# Nanobody variants against a bacterial GIY-YIG protein

The target was a bacterial GIY-YIG domain-containing protein, possibly a single domain of it. Its site spanned strand and helix residues, mixing hydrophobic side chains with charged ones.

Target sequence: MYFIYILQSLKDQRTYVGYTDNVERRLIQHNSGYVRSTKHRIPFKLVFTEEFEIPAEAKRRELYWKSGAGRRQLKEYFDK

Starting nanobody, numbered sequentially along the chain: EVQLVESGGGVVQPGGSLRLSCAASGFGVRLGQLYWYRQAAGIERELIARILIDGDTYYVDSVKGRFTISRDNSENTMYLQMNSLRAEDTGLYYCAKETLSPDRGQHNIWGQGTLVTVSS

In silico complex, binder last:
């Protein structure tokens, strides 16, 4: 089982989109400062997940949420 | 495929208790933003309780102190414990999962509902 996940930084209110096979472990890694790309933005809260049986489908959805269109849709969703 | 199935509804006297279950498949209940709604006859569905991914819970004033939302990862099930039931609690109870998709944006996935009747 594979996941896309979306975190929201409590420091800057902006989102982070990721892909993992274990959301709980990955959130701990982020909030412990082990992830270089996010260590200056901790702490994070988990705000969304989606499960996939096929890793390629999860990766495609991750890429969508990272795209310009996907980012605009997420901003609209979370800014309400 | 995400699915939700409610159970545990029935007929109960005022002051009684019921526990509703919402069995989930296609996602882990710990990883979802989950809701209970109820619908009395002739009225729109109303939100009554929610549990967020981080575990925060919210209740409407009319059920606060009487109803408790919870979830159990080992059974992949959300619960609504309903105590001190009143006639106005009668209705069809739905569980829901909030989701977001590229095509449809934000929407809920709903269960079929379970009927609760509180009558003397």
């Amino acid at each position: 089982m594979y996941f896309i996940y979306i975190l929201q930084s409590l420091k800057d209110q902006r989102t982070y989109v990721g892909y993992t096979d274990n959301v709980e472990r990955r959130l701990i890694q982020h909030n412990s400062g082990y992830v270089r790309s996010t260590k200056h933005r901790i702490p994070f809260k988990l705000v969304f997940t989606e499960e996939f049986e096929i890793p390629a489908e999860a990766k495609r959805r991750e890429l969508y949420w990272k795209s310009g269109a996907g980012r605009r849709q997420l901003k609209e969703y979370f800014d309400k | 495929e995400v699915q939700l199935v409610e159970s545990g509804g029935g007929v109960v006297q005022p002051g009684g208790s019921l526990r509703l279950s919402c069995a989930a498949s296609g996602f882990g209940v710990r990883l979802g933003q989950l809701y209970w709604y109820r619908q009395a006859a002739g009225i729109e569905r109303e939100l009554i309780a929610r549990i967020l991914i981080d575990g925060d819970t919210y209740y409407v004033d009319s059920v606060k102190g009487r109803f408790t939302i919870s979830r159990d990862n080992s059974e992949n099930t959300m619960y609504l414990q309903m105590n001190s039931l009143r006639a106005e609690d009668t209705g069809l109870y739905y569980c829901a999962k909030e989701t977001l998709s590229p095509d449809r944006g934000q929407h809920n996935i709903w269960g079929q509902g379970t009927l609760v009747t509180v009558s003397s």

The binder's CDR1 loop met target F3, V23, E24, T49 and E51, while CDR2 lay against strand residues L46, V47 and F48. CDR3 covered target F48 and helical residues R61, Y64, W65, Q73 and Y77. All structures, gains, losses and neutral results were computed, not measured. Each mutant was made from, and compared with, the best design so far, called the template.

## 1. S101R

Grafting S101R onto the starting template loosened its predicted grip. In CDR3, S101 had hydrogen-bonded through its backbone to target Q73. The mutant could not be placed reliably, but a long, positive arginine may have been awkward near target R61.

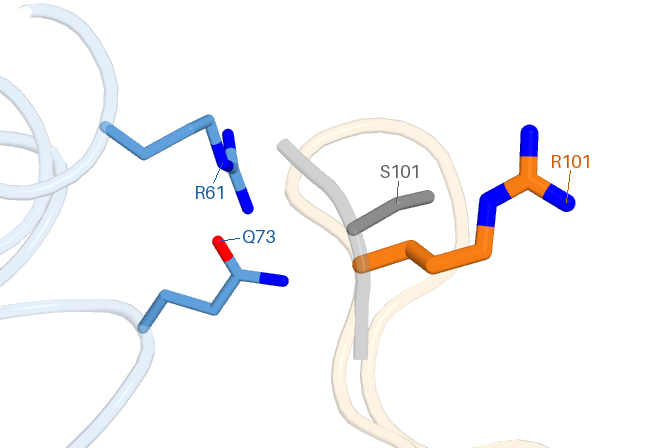
S101R, with the old side chain gray, the new one orange, and target R61 and Q73 blue. These views use one predicted model apiece and draw its polar contacts as dashes; the text goes by what most predictions agree on, which may be fewer bonds.

## 2. G26R/P102V

After G26R/P102V, the binder was predicted to bind more loosely. G26 in CDR1 had only grazed target E51, whereas P102 in CDR3 had rested against R61, Y64 and W65, its backbone bonded to Q73. No dependable pose emerged, and neither substitution could be blamed alone.

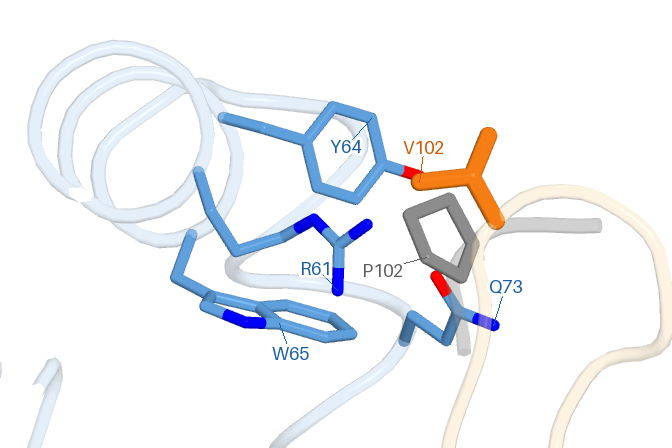
P102V overlaid on the template's pose, with target R61, Y64, W65 and Q73.

## 3. P102F

P102F in the binder was expected to lower affinity. The mutant's placement was uncertain. Proline is compact and restricts the backbone, so a larger aromatic ring may have fitted poorly against target Y64 and W65 or let the loop lose its shape.

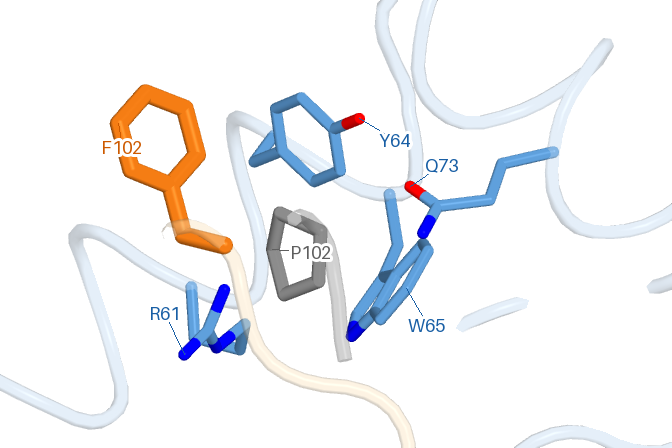
P102F beside target R61, Y64, W65 and Q73.

## 4. L100F/P102L

Scored L100F/P102L. Predicted verdict: loss. Binder L100 in CDR3 had nestled against target F48, W65 and Y77. The mutant gave no trustworthy pose. Removing the proline again could account for the loss, leaving the effect of L100F unresolved.

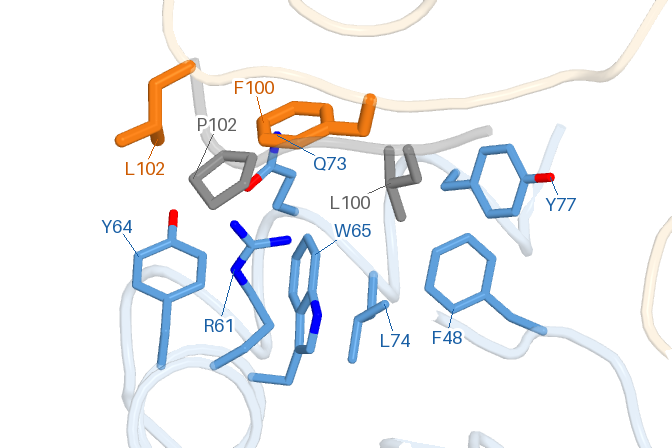
L100F/P102L overlaid on the template's pose, with target residues including F48, Y64, W65 and Y77.

## 5. I53F/P102L

Adding I53F/P102L to the template weakened its modelled hold. Binder I53 in CDR2 had lain along target L46, V47 and F48, and the new contacts could not be established. Every mutant lacking P102 had fallen behind, which implicated that position without clearing I53F.

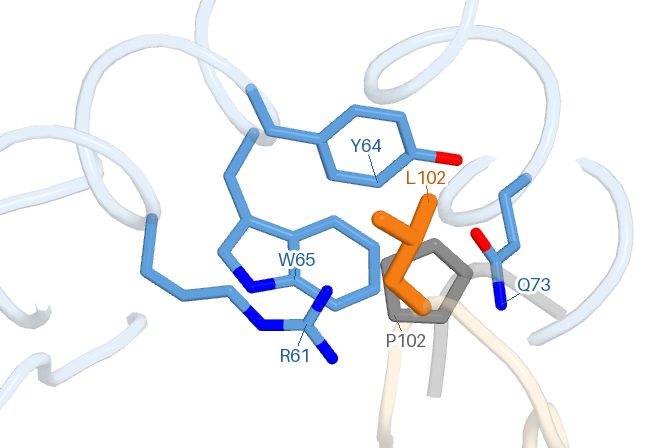
P102L beside target R61, Y64, W65 and Q73.

## 6. T99V

After T99V, predicted binding was weaker. T99 in CDR3 had only brushed target F48, and the mutant had no reliable placement, so contacts did not explain the loss. Valine resembles threonine but lacks its hydroxyl, which perhaps supported the loop.

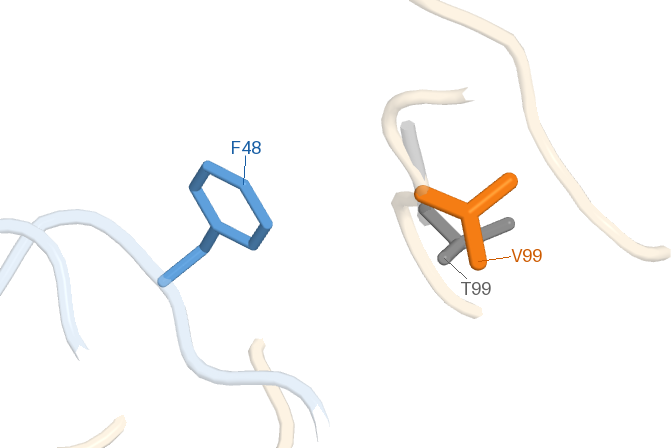
T99V near target F48.

## 7. Q106F

Q106F was expected to raise affinity, and this mutant became the template. In CDR3, glutamine had leaned on target Y77; phenylalanine kept that contact and reached F78. Packing among aromatic rings apparently outweighed the loss of binder E98's hydrogen bond and packing with Y77, and of binder S101's backbone bond to Q73.

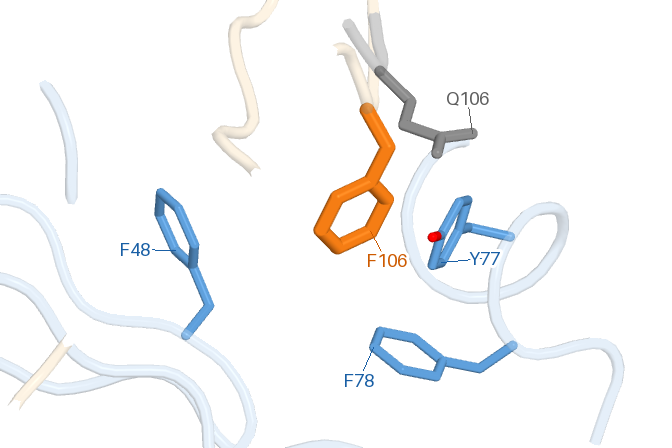
Q106F with target F48, Y77 and F78.

## 8. G32S/T57I

Scored G32S/T57I. Predicted verdict: gain, and both were carried forward. Neither position 32 in CDR1 nor 57 in CDR2 touched the target consistently, before or after, and binder L31 lost its packing against target F3. The contacts offered no explanation, though an effect on loop shape was possible.

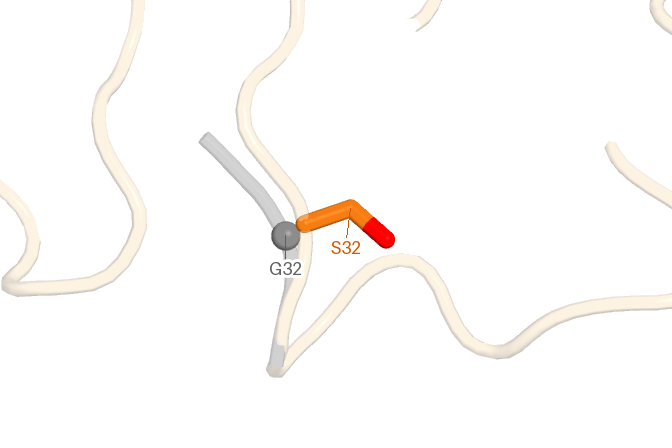
G32S, with no target residue close enough to draw.

## 9. S101A

Grafting S101A onto the template left its predicted grip about the same, so serine stayed. Both residues only skimmed target W65, while binder R30 gained packing against target E24. The hydroxyl at 101 seemed dispensable, although arginine had not been tolerated.

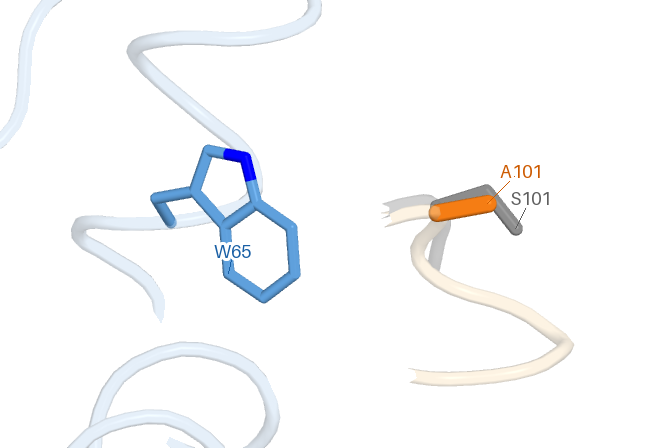
S101A near target W65.

## 10. L100K

After L100K, the binder was predicted to bind far more loosely. Leucine had sat among target F48, W65 and Y77, and the lysine mutant found no convincing pose. Burying a charge among these rings probably cost too much, since lysine would have to shed its surrounding water.

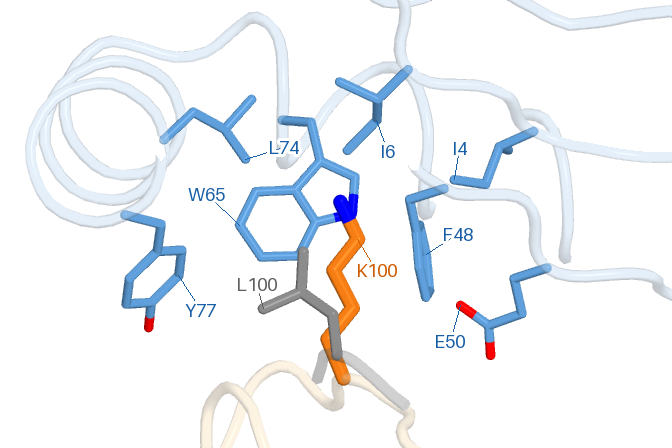
L100K overlaid on the template's pose, with target residues including F48, E50, W65 and Y77.

## 11. L100F

L100F alone was expected to raise affinity and joined the template. The ring kept leucine's contacts with target F48 and W65, left Y77, and reached R61, Y64 and Q73, probably filling the aromatic patch better. Binder E98 regained its bond and packing with target Y77, binder F106 traded F78 for F48, and binder P102 lost its backbone bond to Q73. This pointed to P102L as the liability in mutant 4, though the template had since changed.

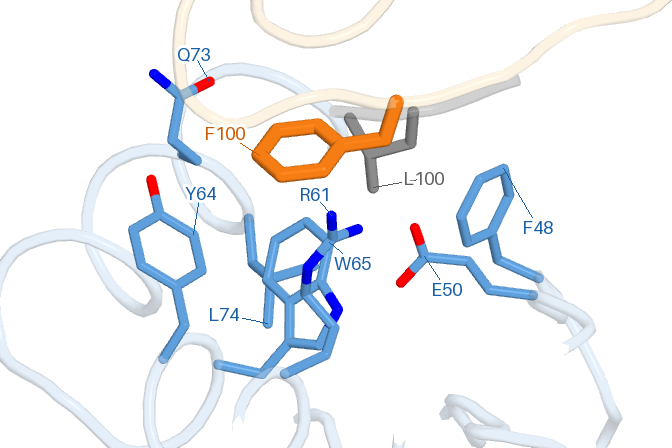
L100F among target residues including F48, R61, Y64, W65 and Q73.

## 12. Q33I/F100D

Scored Q33I/F100D. Predicted verdict: a large loss, with no dependable pose. Q33 in CDR1 had made only glancing contact with target V47 and Y77. Replacing the well-packed F100 with a short, charged aspartate was the likelier cause, echoing L100K, but it was not tested alone.

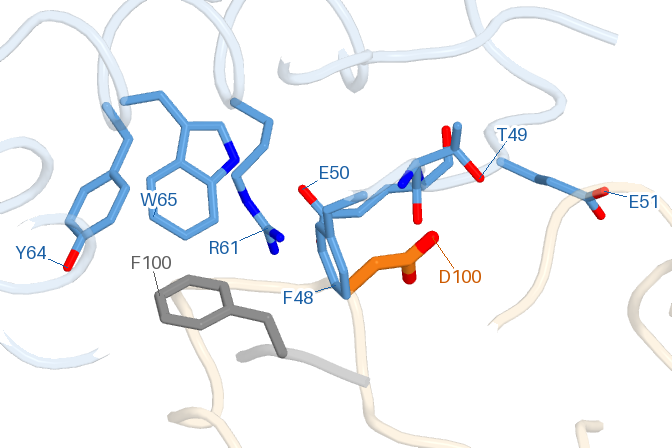
F100D overlaid on the template's pose, with target residues including F48, E50, Y64 and W65.

## 13. F100I

Putting F100I into the template loosened its computed grip. Isoleucine held target F48 and W65 but missed R61, Y64 and Q73. Binder F106 also lost F48 and W65, although binder P102 recovered its backbone bond to Q73. Hydrophobicity alone seemed insufficient without the ring's reach.

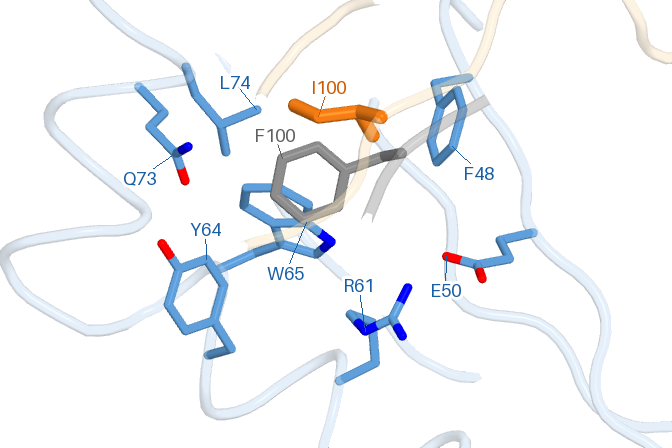
F100I among target residues including F48, R61, Y64, W65 and Q73.

## 14. L31F

After L31F, the binder was predicted to bind much as before, and leucine stayed. In this template, L31 in CDR1 touched target F3 and V23. Phenylalanine kept V23 and the backbone bond to T49, exchanging F3 for packing against E24, L46 and T49, apparently an even trade.

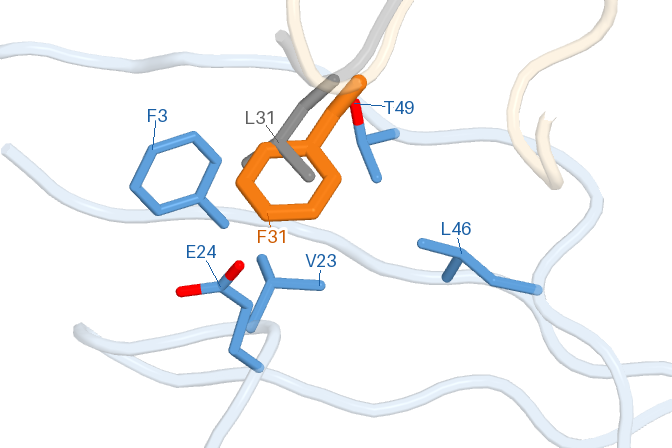
L31F with target F3, V23, E24, L46 and T49.

## 15. G28T

G28T was expected to increase affinity and was retained. Glycine in CDR1 had bonded to target E51 through its backbone alone. Threonine kept that bond and added another from its side chain, a hydroxyl-carboxylate pairing that plausibly explained the gain. Binder L31 also gained packing against target T49, while binder F100 lost R61.

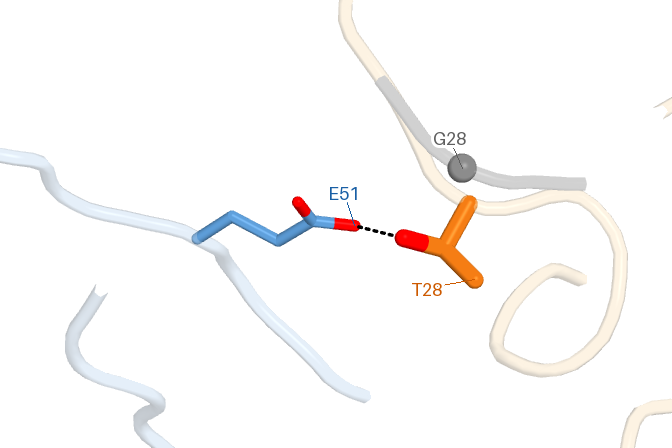
G28T beside target E51.

## 16. F27W/I53H

Scored F27W/I53H. Predicted verdict: loss. Either ring at CDR1 position 27 scarcely reached target E51. Histidine preserved isoleucine's packing along target L46, V47 and F48 and added a hydrogen bond to the V47 backbone. Binder T28 and L31 gained packing against E51 and E24, respectively, but L31 lost it against F3 and T49. That shift, or partly burying a polar ring, may have outweighed the new bond.

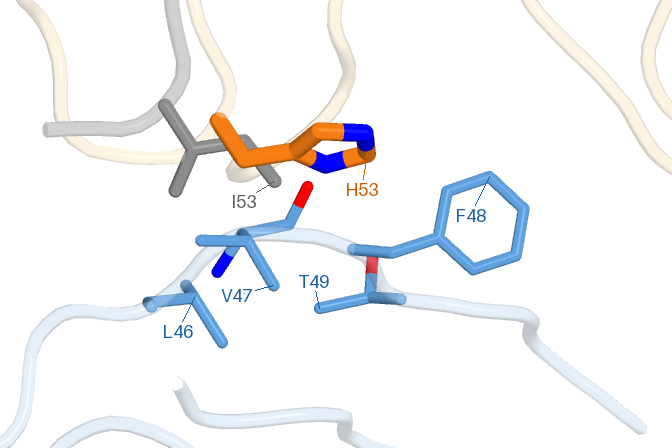
I53H along target L46, V47, F48 and T49.

## 17. V29I/Q33N

Grafting V29I/Q33N onto the template improved its predicted grip, and both CDR1 substitutions were kept. Position 29 had no lasting target contact with either residue. Asparagine, like glutamine in this template, hydrogen-bonded to the target V47 backbone, while binder I53 lost contact with F48. The contacts left the gain unexplained; a shorter, less flexible amide or better internal packing might have contributed.

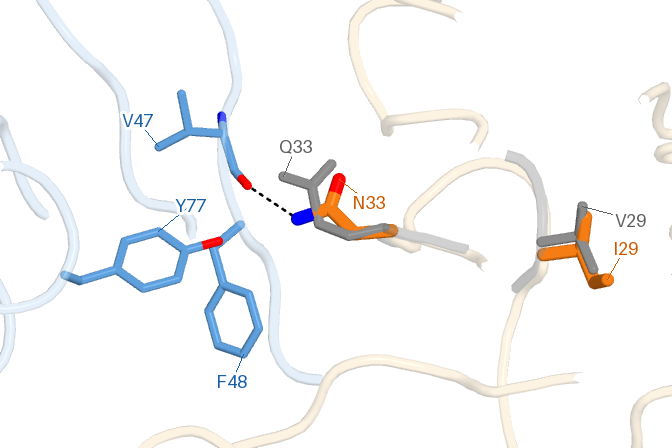
V29I/Q33N with target V47, F48 and Y77.

## 18. L31S/F100V

After L31S/F100V, modelled binding was far weaker. Serine kept the backbone bond to target T49 but gave up leucine's packing against F3, V23 and T49. Valine retained target F48 and W65 and met E50, but lost Y64 and Q73. Binder I53 picked up target T49, which apparently could not offset shrinking both hydrophobic side chains.

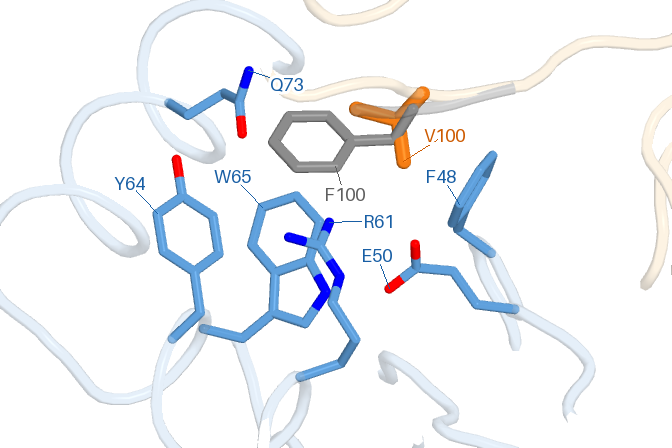
F100V with target F48, E50, R61, Y64, W65 and Q73.

## 19. L31H/T99I

L31H/T99I was expected to lower affinity. Histidine kept leucine's contacts and added packing and a hydrogen bond with target E24. Position 99 still only brushed target F48, and binder P102 lost R61. The cost could have come from polarity at 31 or, as suspected for T99V, the missing hydroxyl at 99.

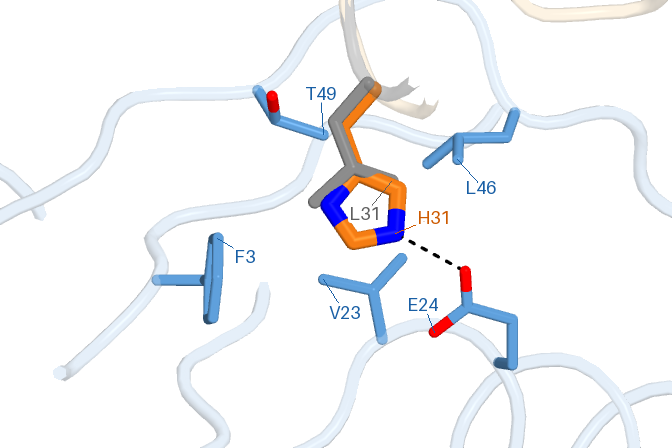
L31H with target F3, V23, E24, L46 and T49.

## The best design and what the target favored

Mutant 17 ranked highest, with predicted binding far better than the start's. It carried G28T/V29I/G32S/Q33N/T57I/L100F/Q106F.

Final sequence: EVQLVESGGGVVQPGGSLRLSCAASGFTIRLSNLYWYRQAAGIERELIARILIDGDIYYVDSVKGRFTISRDNSENTMYLQMNSLRAEDTGLYYCAKETFSPDRGFHNIWGQGTLVTVSS

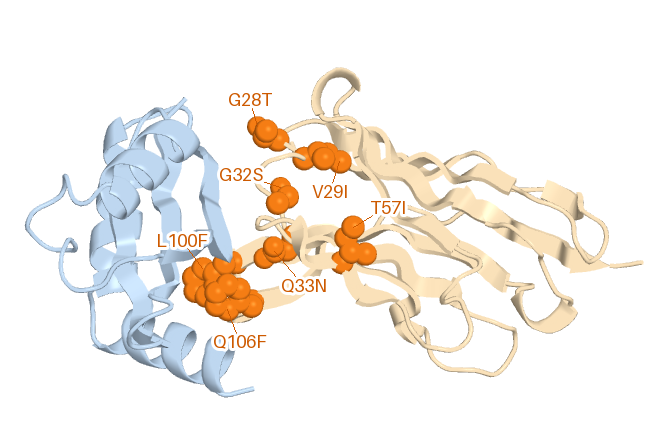
The final complex, with the target pale blue, the binder pale orange, and side chains differing from the start as orange spheres.

In CDR3, the predictions favored aromatic rings against the target's own: binder F100 against F48, Y64, W65 and Q73, and binder F106 against F48, W65 and Y77. Around these they favored proline at 102, a small residue at 101 and threonine at 99, with binder E98 hydrogen-bonded to target Y77.

Along the target strand, they favored threonine at binder position 28 for bonding to E51, and leucine or phenylalanine at 31 against V23 and T49. Binder N33 bonded to the target V47 backbone, binder I53 covered L46 and V47, and binder R30, never varied, formed a salt bridge with E24. G32S/T57I and V29I/Q33N were supported only as pairs.

The predictions argued most strongly against charge at binder position 100, and also against smaller aliphatic residues there, replacing P102, or arginine at 101. Polar residues at 31 or 53 appeared only in losing double mutants, even when they added a hydrogen bond.